Designing a minibinder against a Bacillales acyltransferase

A tryptophan is the landmark of this site on a Bacillales acyltransferase, with a tyrosine and isoleucines nearby and the chain's C-terminal strand alongside. The structures and binding effects here are all computed estimates that would take experiments to confirm.

Target: MHRNISIGNDVYIAHNAWINGTGGLIIKDEVIISPNVIITTTKHLRKDNKVSNYYSTNQKVIIGKGTWIAGNSTIGMGVEIGSGCIISANSLINKTIRGNNLLIGGVPAYAIKSLGETDV

Starting binder: MSLSLMFANVSSATEQEMDQLLKEGNFDKLADLIVRAIKGGGFIAVITDKSASDADKAAFEKLYKFLRERKAELKNKKGRIKMAIADDQ

Predicted complex (target, then binder):
């Protein structure tokens, strides 16, 4: 499991994060993961009209450099998030949202606005 | 969304104090508290919107100025503070 997880430099992962890296997980440099964030790379399949404990699929998740995932948000299987993004609290990211420097949020999430950063 | 703060690894009491200082317009003290929180392991983002009121834009610029004055105290901690202006895509 942990052999499929790549974590960059200066990454912060807060308390109560639940991270499943079975399908591959790449967290680039300077990513911030706030409390109660769920990242999953697997999904139970259905068989015979019911959810199966024995049949699953997996797909990697990639979180780009400098992205901040705010609290209680969920990242689903196969999602790729660009660099410099902010994911609003309580969001469900269930598909790739293309682009960098975006404010992302909602259930299901979408790109809300572009972010222009000012160096401090 | 006019001018707001985001936090990670900051106590609830400190978050409330920062929000209150922002509301009061006490940006000198707010910048001091932000620096202290970051030195204590916190992460803070200050976000406004391109469509924000002139007052909110001025507040953003004032806070930016006070934080820039403390740049030396934030060396090696640049990734813990983010200031951003949100705009339509």
């Amino acid at each position: 499991m942990h052999r499929n997880i790549s974590i960059g430099n200066d990454v912060y992962i807060a308390h109560n994060a639940w991270i499943n890296g079975t399908g591959g997980l790449i967290i680039k440099d300077e990513v911030i993961i706030s409390p109660n964030v769920i990242i999953t790379t697997t999904k139970h399949l259905r068989k015979d009209n019911k959810v199966s404990n024995y049949y699953s699929t997996n797909q990697k998740v990639i979180i780009g450099k400098g992205t901040w995932i705010a609290g209680n948000s969920t990242i689903g299987m196969g999602v790729e998030i660009g660099s410099g993004c902010i994911i609003s609290a309580n969001s469900l990211i269930n598909k790739t949202i293309r682009g960098n420097n975006l404010l992302i949020g909602g259930v299901p999430a979408y790109a809300i606005k572009s972010l222009g950063e000012t160096d401090v | 969304m006019s001018l707001s703060l985001m936090f990670a690894n900051v106590s609830s009491a400190t978050e409330q104090e920062m929000d209150q200082l922002l509301k009061e317009g006490n940006f000198d003290k707010l910048a001091d508290l932000i620096v202290r929180a970051i030195k204590g392991g916190g992460f803070i983002a200050v976000i406004t919107d391109k469509s924000a009121s002139d007052a909110d834009k001025a507040a953003f610029e004032k806070l930016y100025k006070f934080l820039r004055e403390r740049k030396a105290e934030l060396k090696n901690k640049k990734g813990r503070i983010k200031m951003a202006i949100a705009d339509d895509q």

Initially, the binder's M6, A8, F43 and A45 lie against the target's W68. The binder's third strand pairs with the target's S114, G116 and T118, while its D49 and D88 form salt bridges to the target's K113. Every substitution is in the binder, and each mutant is built on the working design, meaning the best one so far.

1. Following D87S, predicted binding is enhanced. Both aspartate and serine at this third-strand position make a backbone hydrogen bond with the target's S114, so the contacts don't explain the gain. A small neutral side chain may simply suit the strand better. D87S joins the working design.

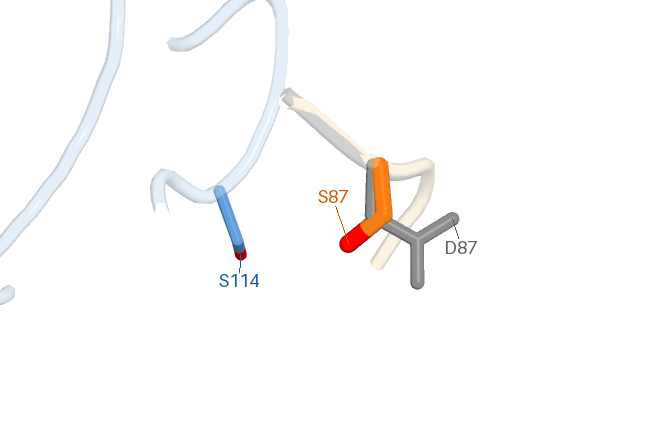
D87S beside the target's S114, with the old side chain gray, the new one orange and target residues blue. Dashes in these pictures mark polar contacts in a single prediction; some don't hold up in repeat predictions, and the text doesn't count them.

2. For F60L with A86V, predicted binding is much lower, and no reliable complex emerges. F60, in the third helix, only grazes the target's T118, while A86 rests against the target's K113. A branched valine could crowd the paired strands, though either substitution may be responsible. Both are dropped.

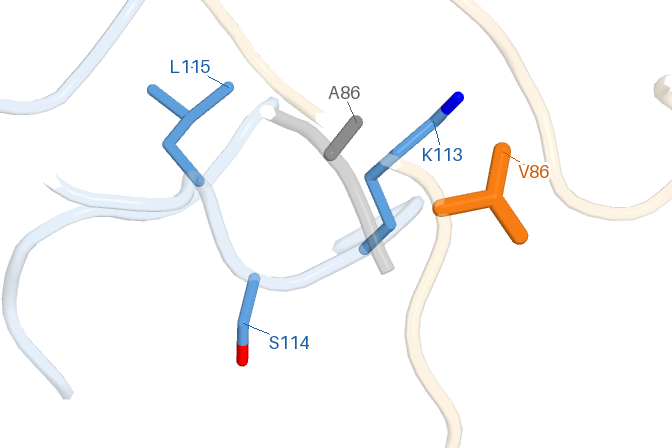
A86V with the target's K113, S114 and L115.

3. D49S plus K78N versus the working design: predicted to be far weaker, with the binder's placement uncertain. The loop residue K78 hardly reaches the target's V120, whereas D49, on the second strand, pairs with the target's K113. Losing that negative charge is a plausible cause, but it isn't tested alone.

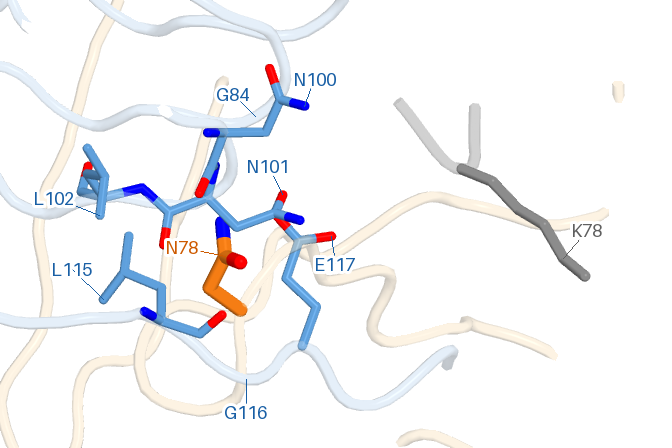
K78N laid onto the earlier design's pose, near the target's N101, L102 and L115 to E117.

4. Following L67I and D88H, modelled binding is reduced. Either side chain at helix position 67 just brushes the target's V120. H88 gives up the aspartate's salt bridge and scarcely meets the target's K113, probably the greater cost. A new contact between the binder's K82 and the target's I86 doesn't rescue the mutant.

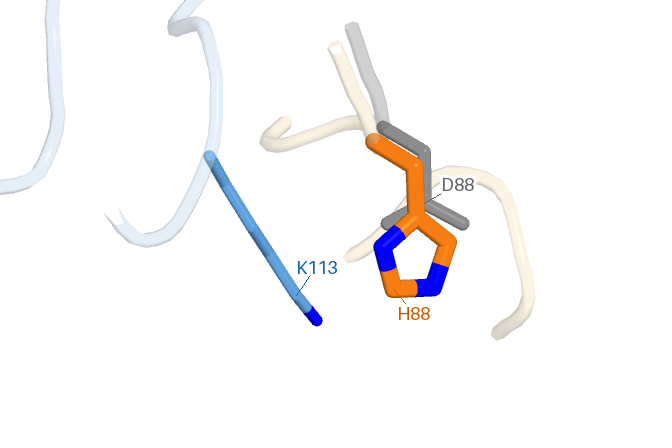
D88H next to the target's K113.

5. For I47W, expected binding is much lower. This second-strand residue touches the target's I86 both before and after, and the binder's K82 also picks up I86. The contacts leave the drop unexplained, although the bulky indole may fit poorly where isoleucine sits.

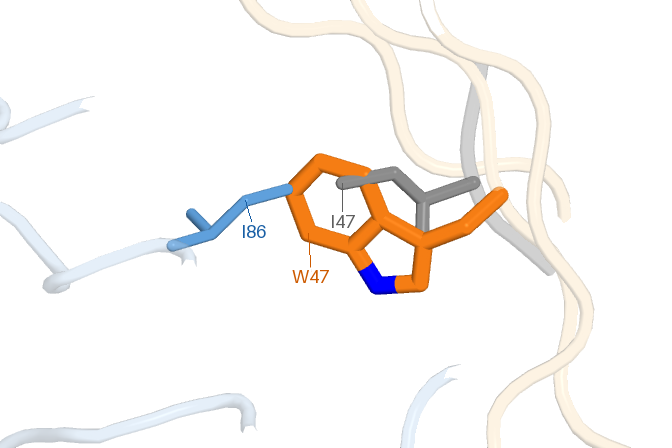
I47W against the target's I86.

6. R68I versus the working design: about equivalent in predicted binding. Arginine and isoleucine in the binder's third helix both lean on the target's V120, suggesting that this contact needs hydrocarbon surface more than charge. The binder's A84 loses touch with the target's E117. The working design keeps arginine.

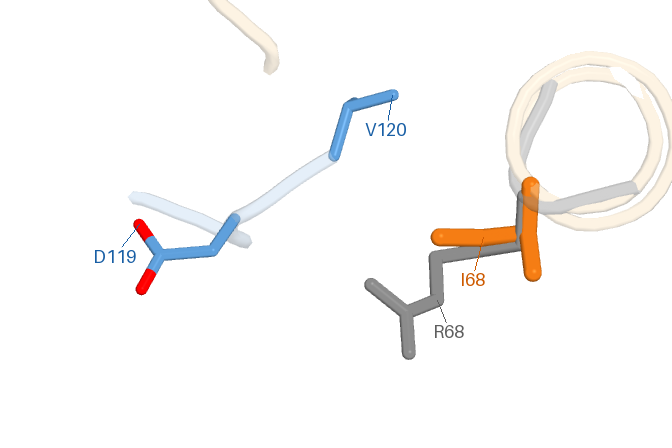
The binder's R68I near the target's D119 and V120.

7. Following F43M and A86V, predicted binding is sharply reduced, and the complex cannot be modelled with confidence. F43, on the second strand, spans the target's Y12, I32 and W68, a patch well suited to a flat aromatic ring. Methionine may cover it less well, but A86V also appears in mutant 2 and could account for both drops.

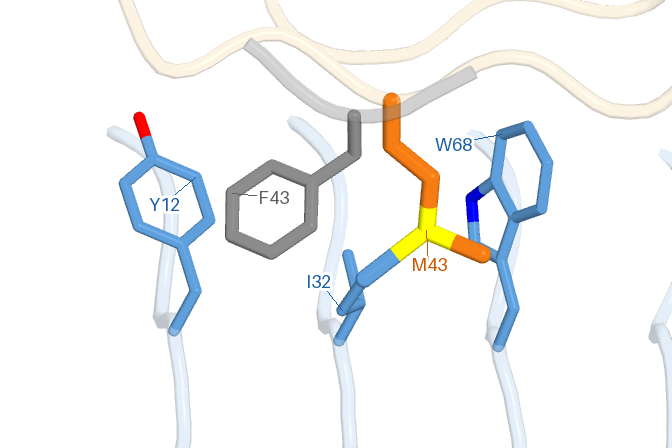
F43M facing the target's Y12, I32 and W68.

8. For A86D, computed binding is far lower, with no dependable binding mode. An acid beside the target's K113 sounds attractive, but A86 lies between residues whose backbones bond to the target. My inference is that the spot favors a small side chain, which would also fit the valine results.

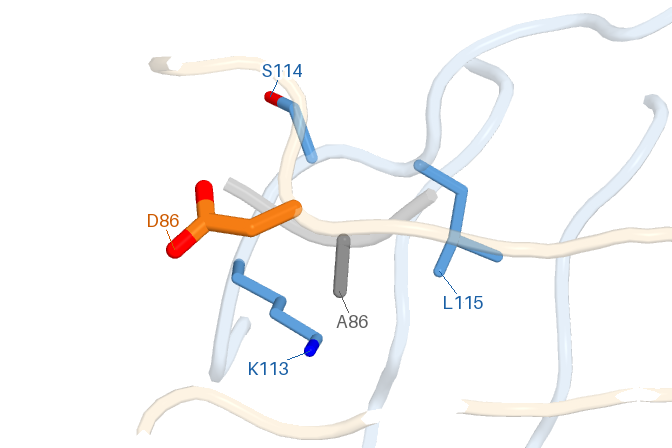
A86D alongside the target's K113, S114 and L115.

9. A8L, L67W and S87Y versus the working design: predicted to be much weaker, without a trustworthy docked structure. All three add bulk, with A8 lying against the target's W68, L67 at the fringe of its V120, and S87 bonded to its S114 backbone. Crowding is possible, but no single substitution can be blamed.

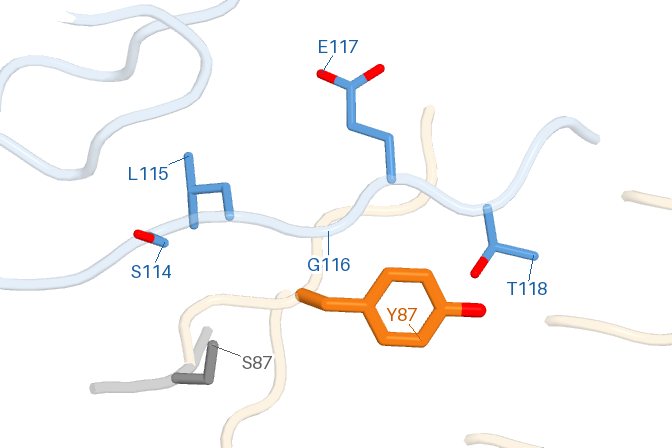
S87Y laid onto the earlier design's pose, along the target's S114 to T118.

10. Following A86Q and S87W, expected binding is greatly reduced, and the model settles on no convincing arrangement. Two small residues, next to the target's K113 and S114, become large together. The result fits a need for compact side chains at this end of the strand, without separating the two positions.

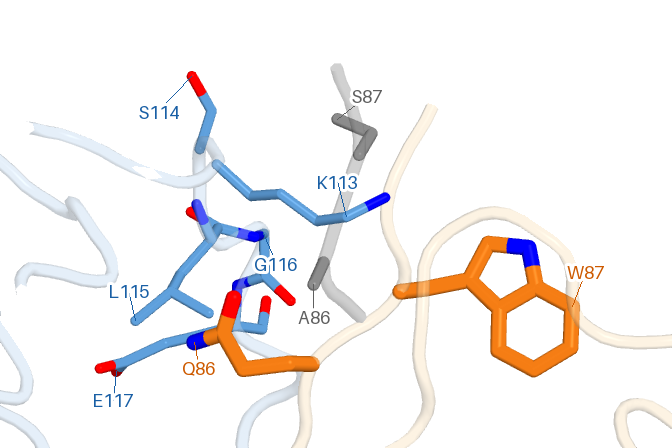
A86Q and S87W laid onto the earlier design's pose, beside the target's K113 to E117.

11. For F43I, K82W and D88Y, predicted binding is much lower, and the binder's position is unresolved. The mutant removes the ring over the target's W68 patch, along with the charges that pair with the target's E117 (from K82) and K113 (from D88). Any of these losses could matter, and the working design still carries only D87S.

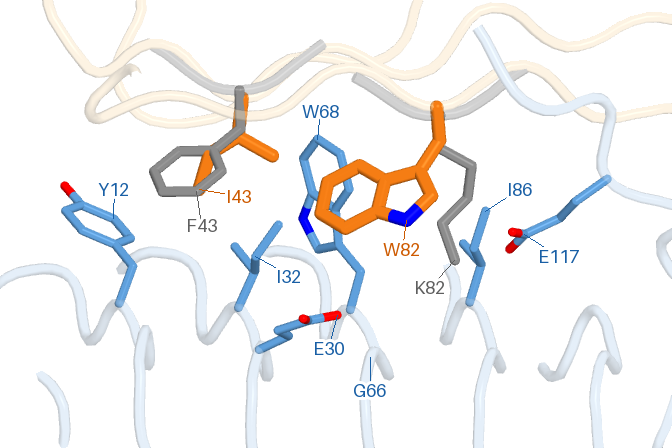
K82W and F43I laid onto the earlier design's pose, near the target's Y12, I32, W68 and E117.

12. A8E plus A84L versus the working design: stronger in the prediction. On the first strand, A8 touches only the target's W68, while E8 also reaches Y12 and I32 and hydrogen-bonds to S34. On the third, L84 trades the target's L115 for I86 and keeps E117. The binder's K82 gains the target's W68 but loses its salt bridge to E117. Fuller coverage of the hydrophobic patch may outweigh that loss, though the credit can't be divided. Both substitutions are kept.

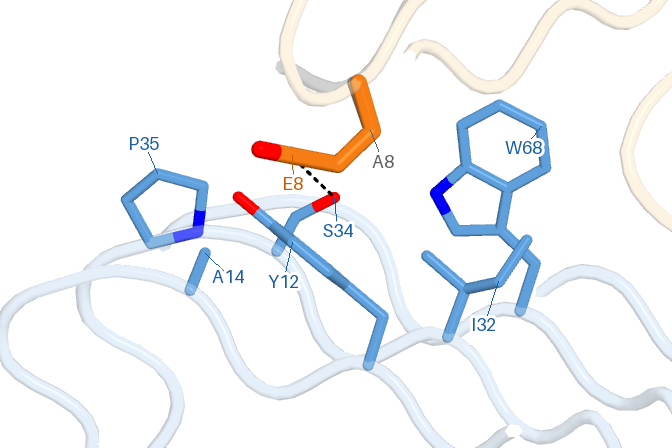
A8E among the target's Y12, I32, S34 and W68.

13. Following D49V and L84I, modelled binding is strongly reduced. V49 cannot form a salt bridge and only skims the target's K113, and I84 meets the target's L115 instead of I86 and E117. The binder's D88 also loses its bridge to K113, and F43 loses the target's W68. K82 regains its bridge to E117, apparently too little to compensate.

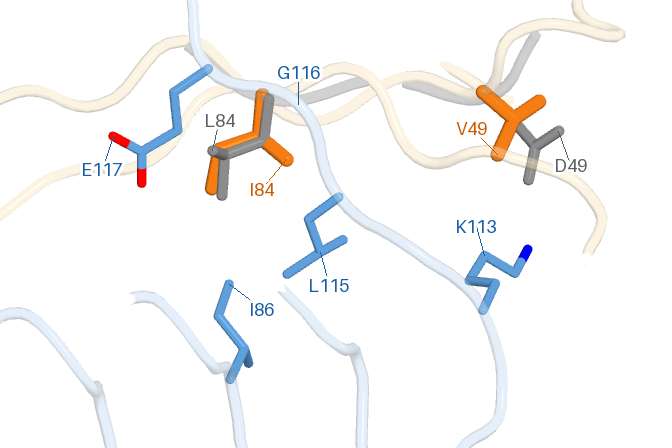
L84I and D49V with the target's I86, K113, L115 and E117.

14. For F7M, K82R and I85V, predicted binding is higher. Position 7 stays marginal to the target's W68, and V85 keeps the backbone bond to the target's G116. Where K82 touches the target's W68 and bonds to its G66 backbone, R82 bonds to the G84 backbone and restores the E117 salt bridge. The binder's M6 also gains the target's A70, and R80 bonds to the target's D10 backbone. Arginine's reach and forked hydrogen-bonding tip make it the likeliest contributor, though it isn't isolated. All three carry forward.

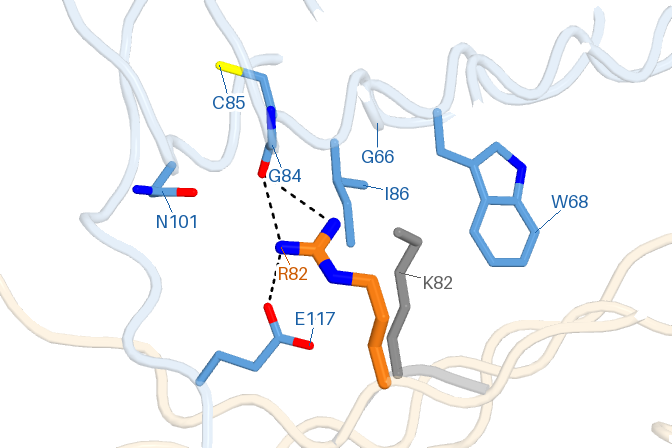
K82R among the target's G66, W68, G84 and E117.

15. N9D plus R82Y versus the working design: predicted to be far weaker, with no credible complex. The loop residue N9 hydrogen-bonds to the target's Y12, and aspartate there puts another acid beside the binder's E8. Tyrosine cannot replace arginine's charge at the target's E117. Either change could hurt.

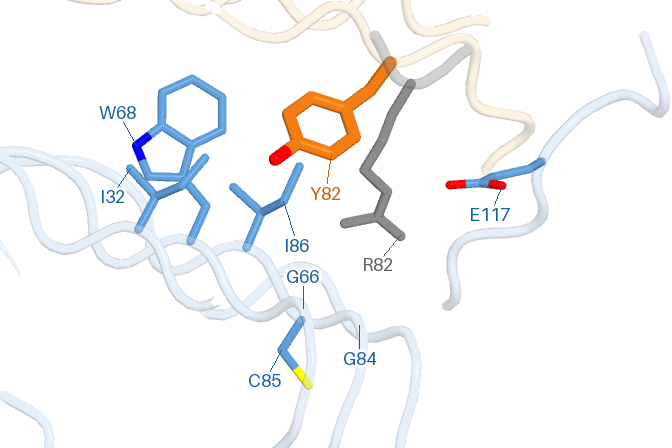
R82Y near the target's W68, G84, I86 and E117.

16. Following R82N, computed binding is greatly reduced, and the docking becomes unreliable. Here position 82 changes alone. Asparagine is neutral and probably too short to link the target's G84 backbone with E117, which points to a need for a long, basic side chain.

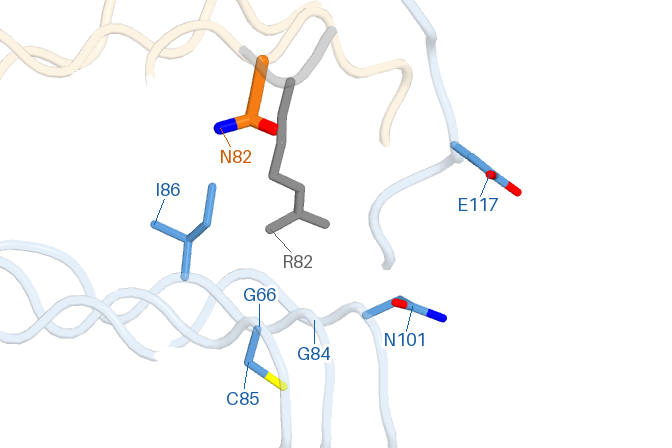
R82N with the target's G84, I86 and E117.

17. For R82N with M83Y, expected binding is far lower, again without a well-defined complex. M83 pairs with the target's T118 backbone and lies against its V120. Since R82N alone causes a large drop, all we learn about tyrosine is that it offers no rescue.

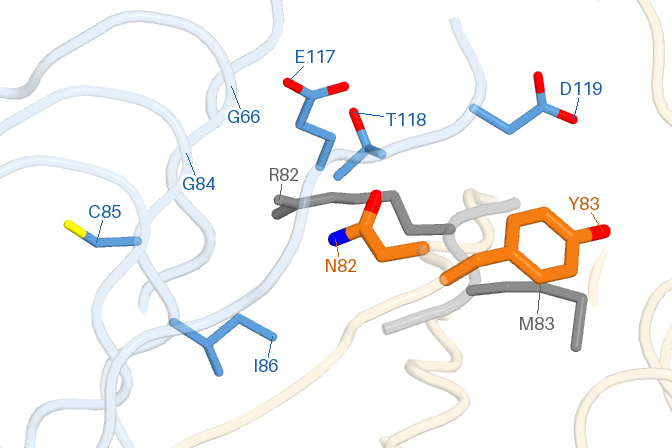
R82N and M83Y near the target's G84, E117 and T118.

The best design overall is mutant 14, carrying F7M, A8E, K82R, A84L, I85V and D87S. It is predicted to bind far better than the starting binder, with a confidently modelled interface.

Final binder: MSLSLMMENVSSATEQEMDQLLKEGNFDKLADLIVRAIKGGGFIAVITDKSASDADKAAFEKLYKFLRERKAELKNKKGRIRMLVASDQ

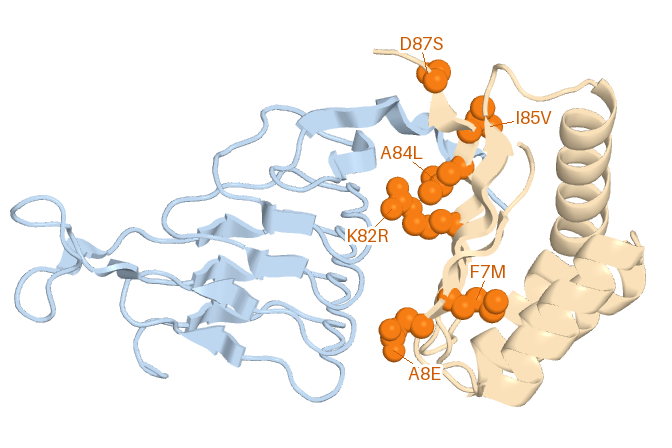
The final complex, with the target pale blue, the binder pale orange and side chains that differ from the start as orange spheres.

So what does this target want? The predictions favor a binder strand whose positions 83, 85 and 87 pair with the backbone of the target's T118, G116 and S114, with alanine at 86 and serine at 87. They favor covering the target's patch around W68 with the binder's M6, F43 and A45, plus E8 and N9 for hydrogen bonds to the target's S34 and Y12. The benefit of E8 is seen only together with L84.

The preferred charges are acids at binder positions 49 and 88 for the target's K113, and a long basic residue at 82, arginine in the best design, for its E117. The binder's Y64, R68 and M83 cover the target's V120, and position 68 tolerates isoleucine. The clearest things to avoid, each unfavorable on its own in the predictions, are W47, D86 and N82. Combinations that enlarge position 86 or remove F43, D49 or D88 also fare poorly.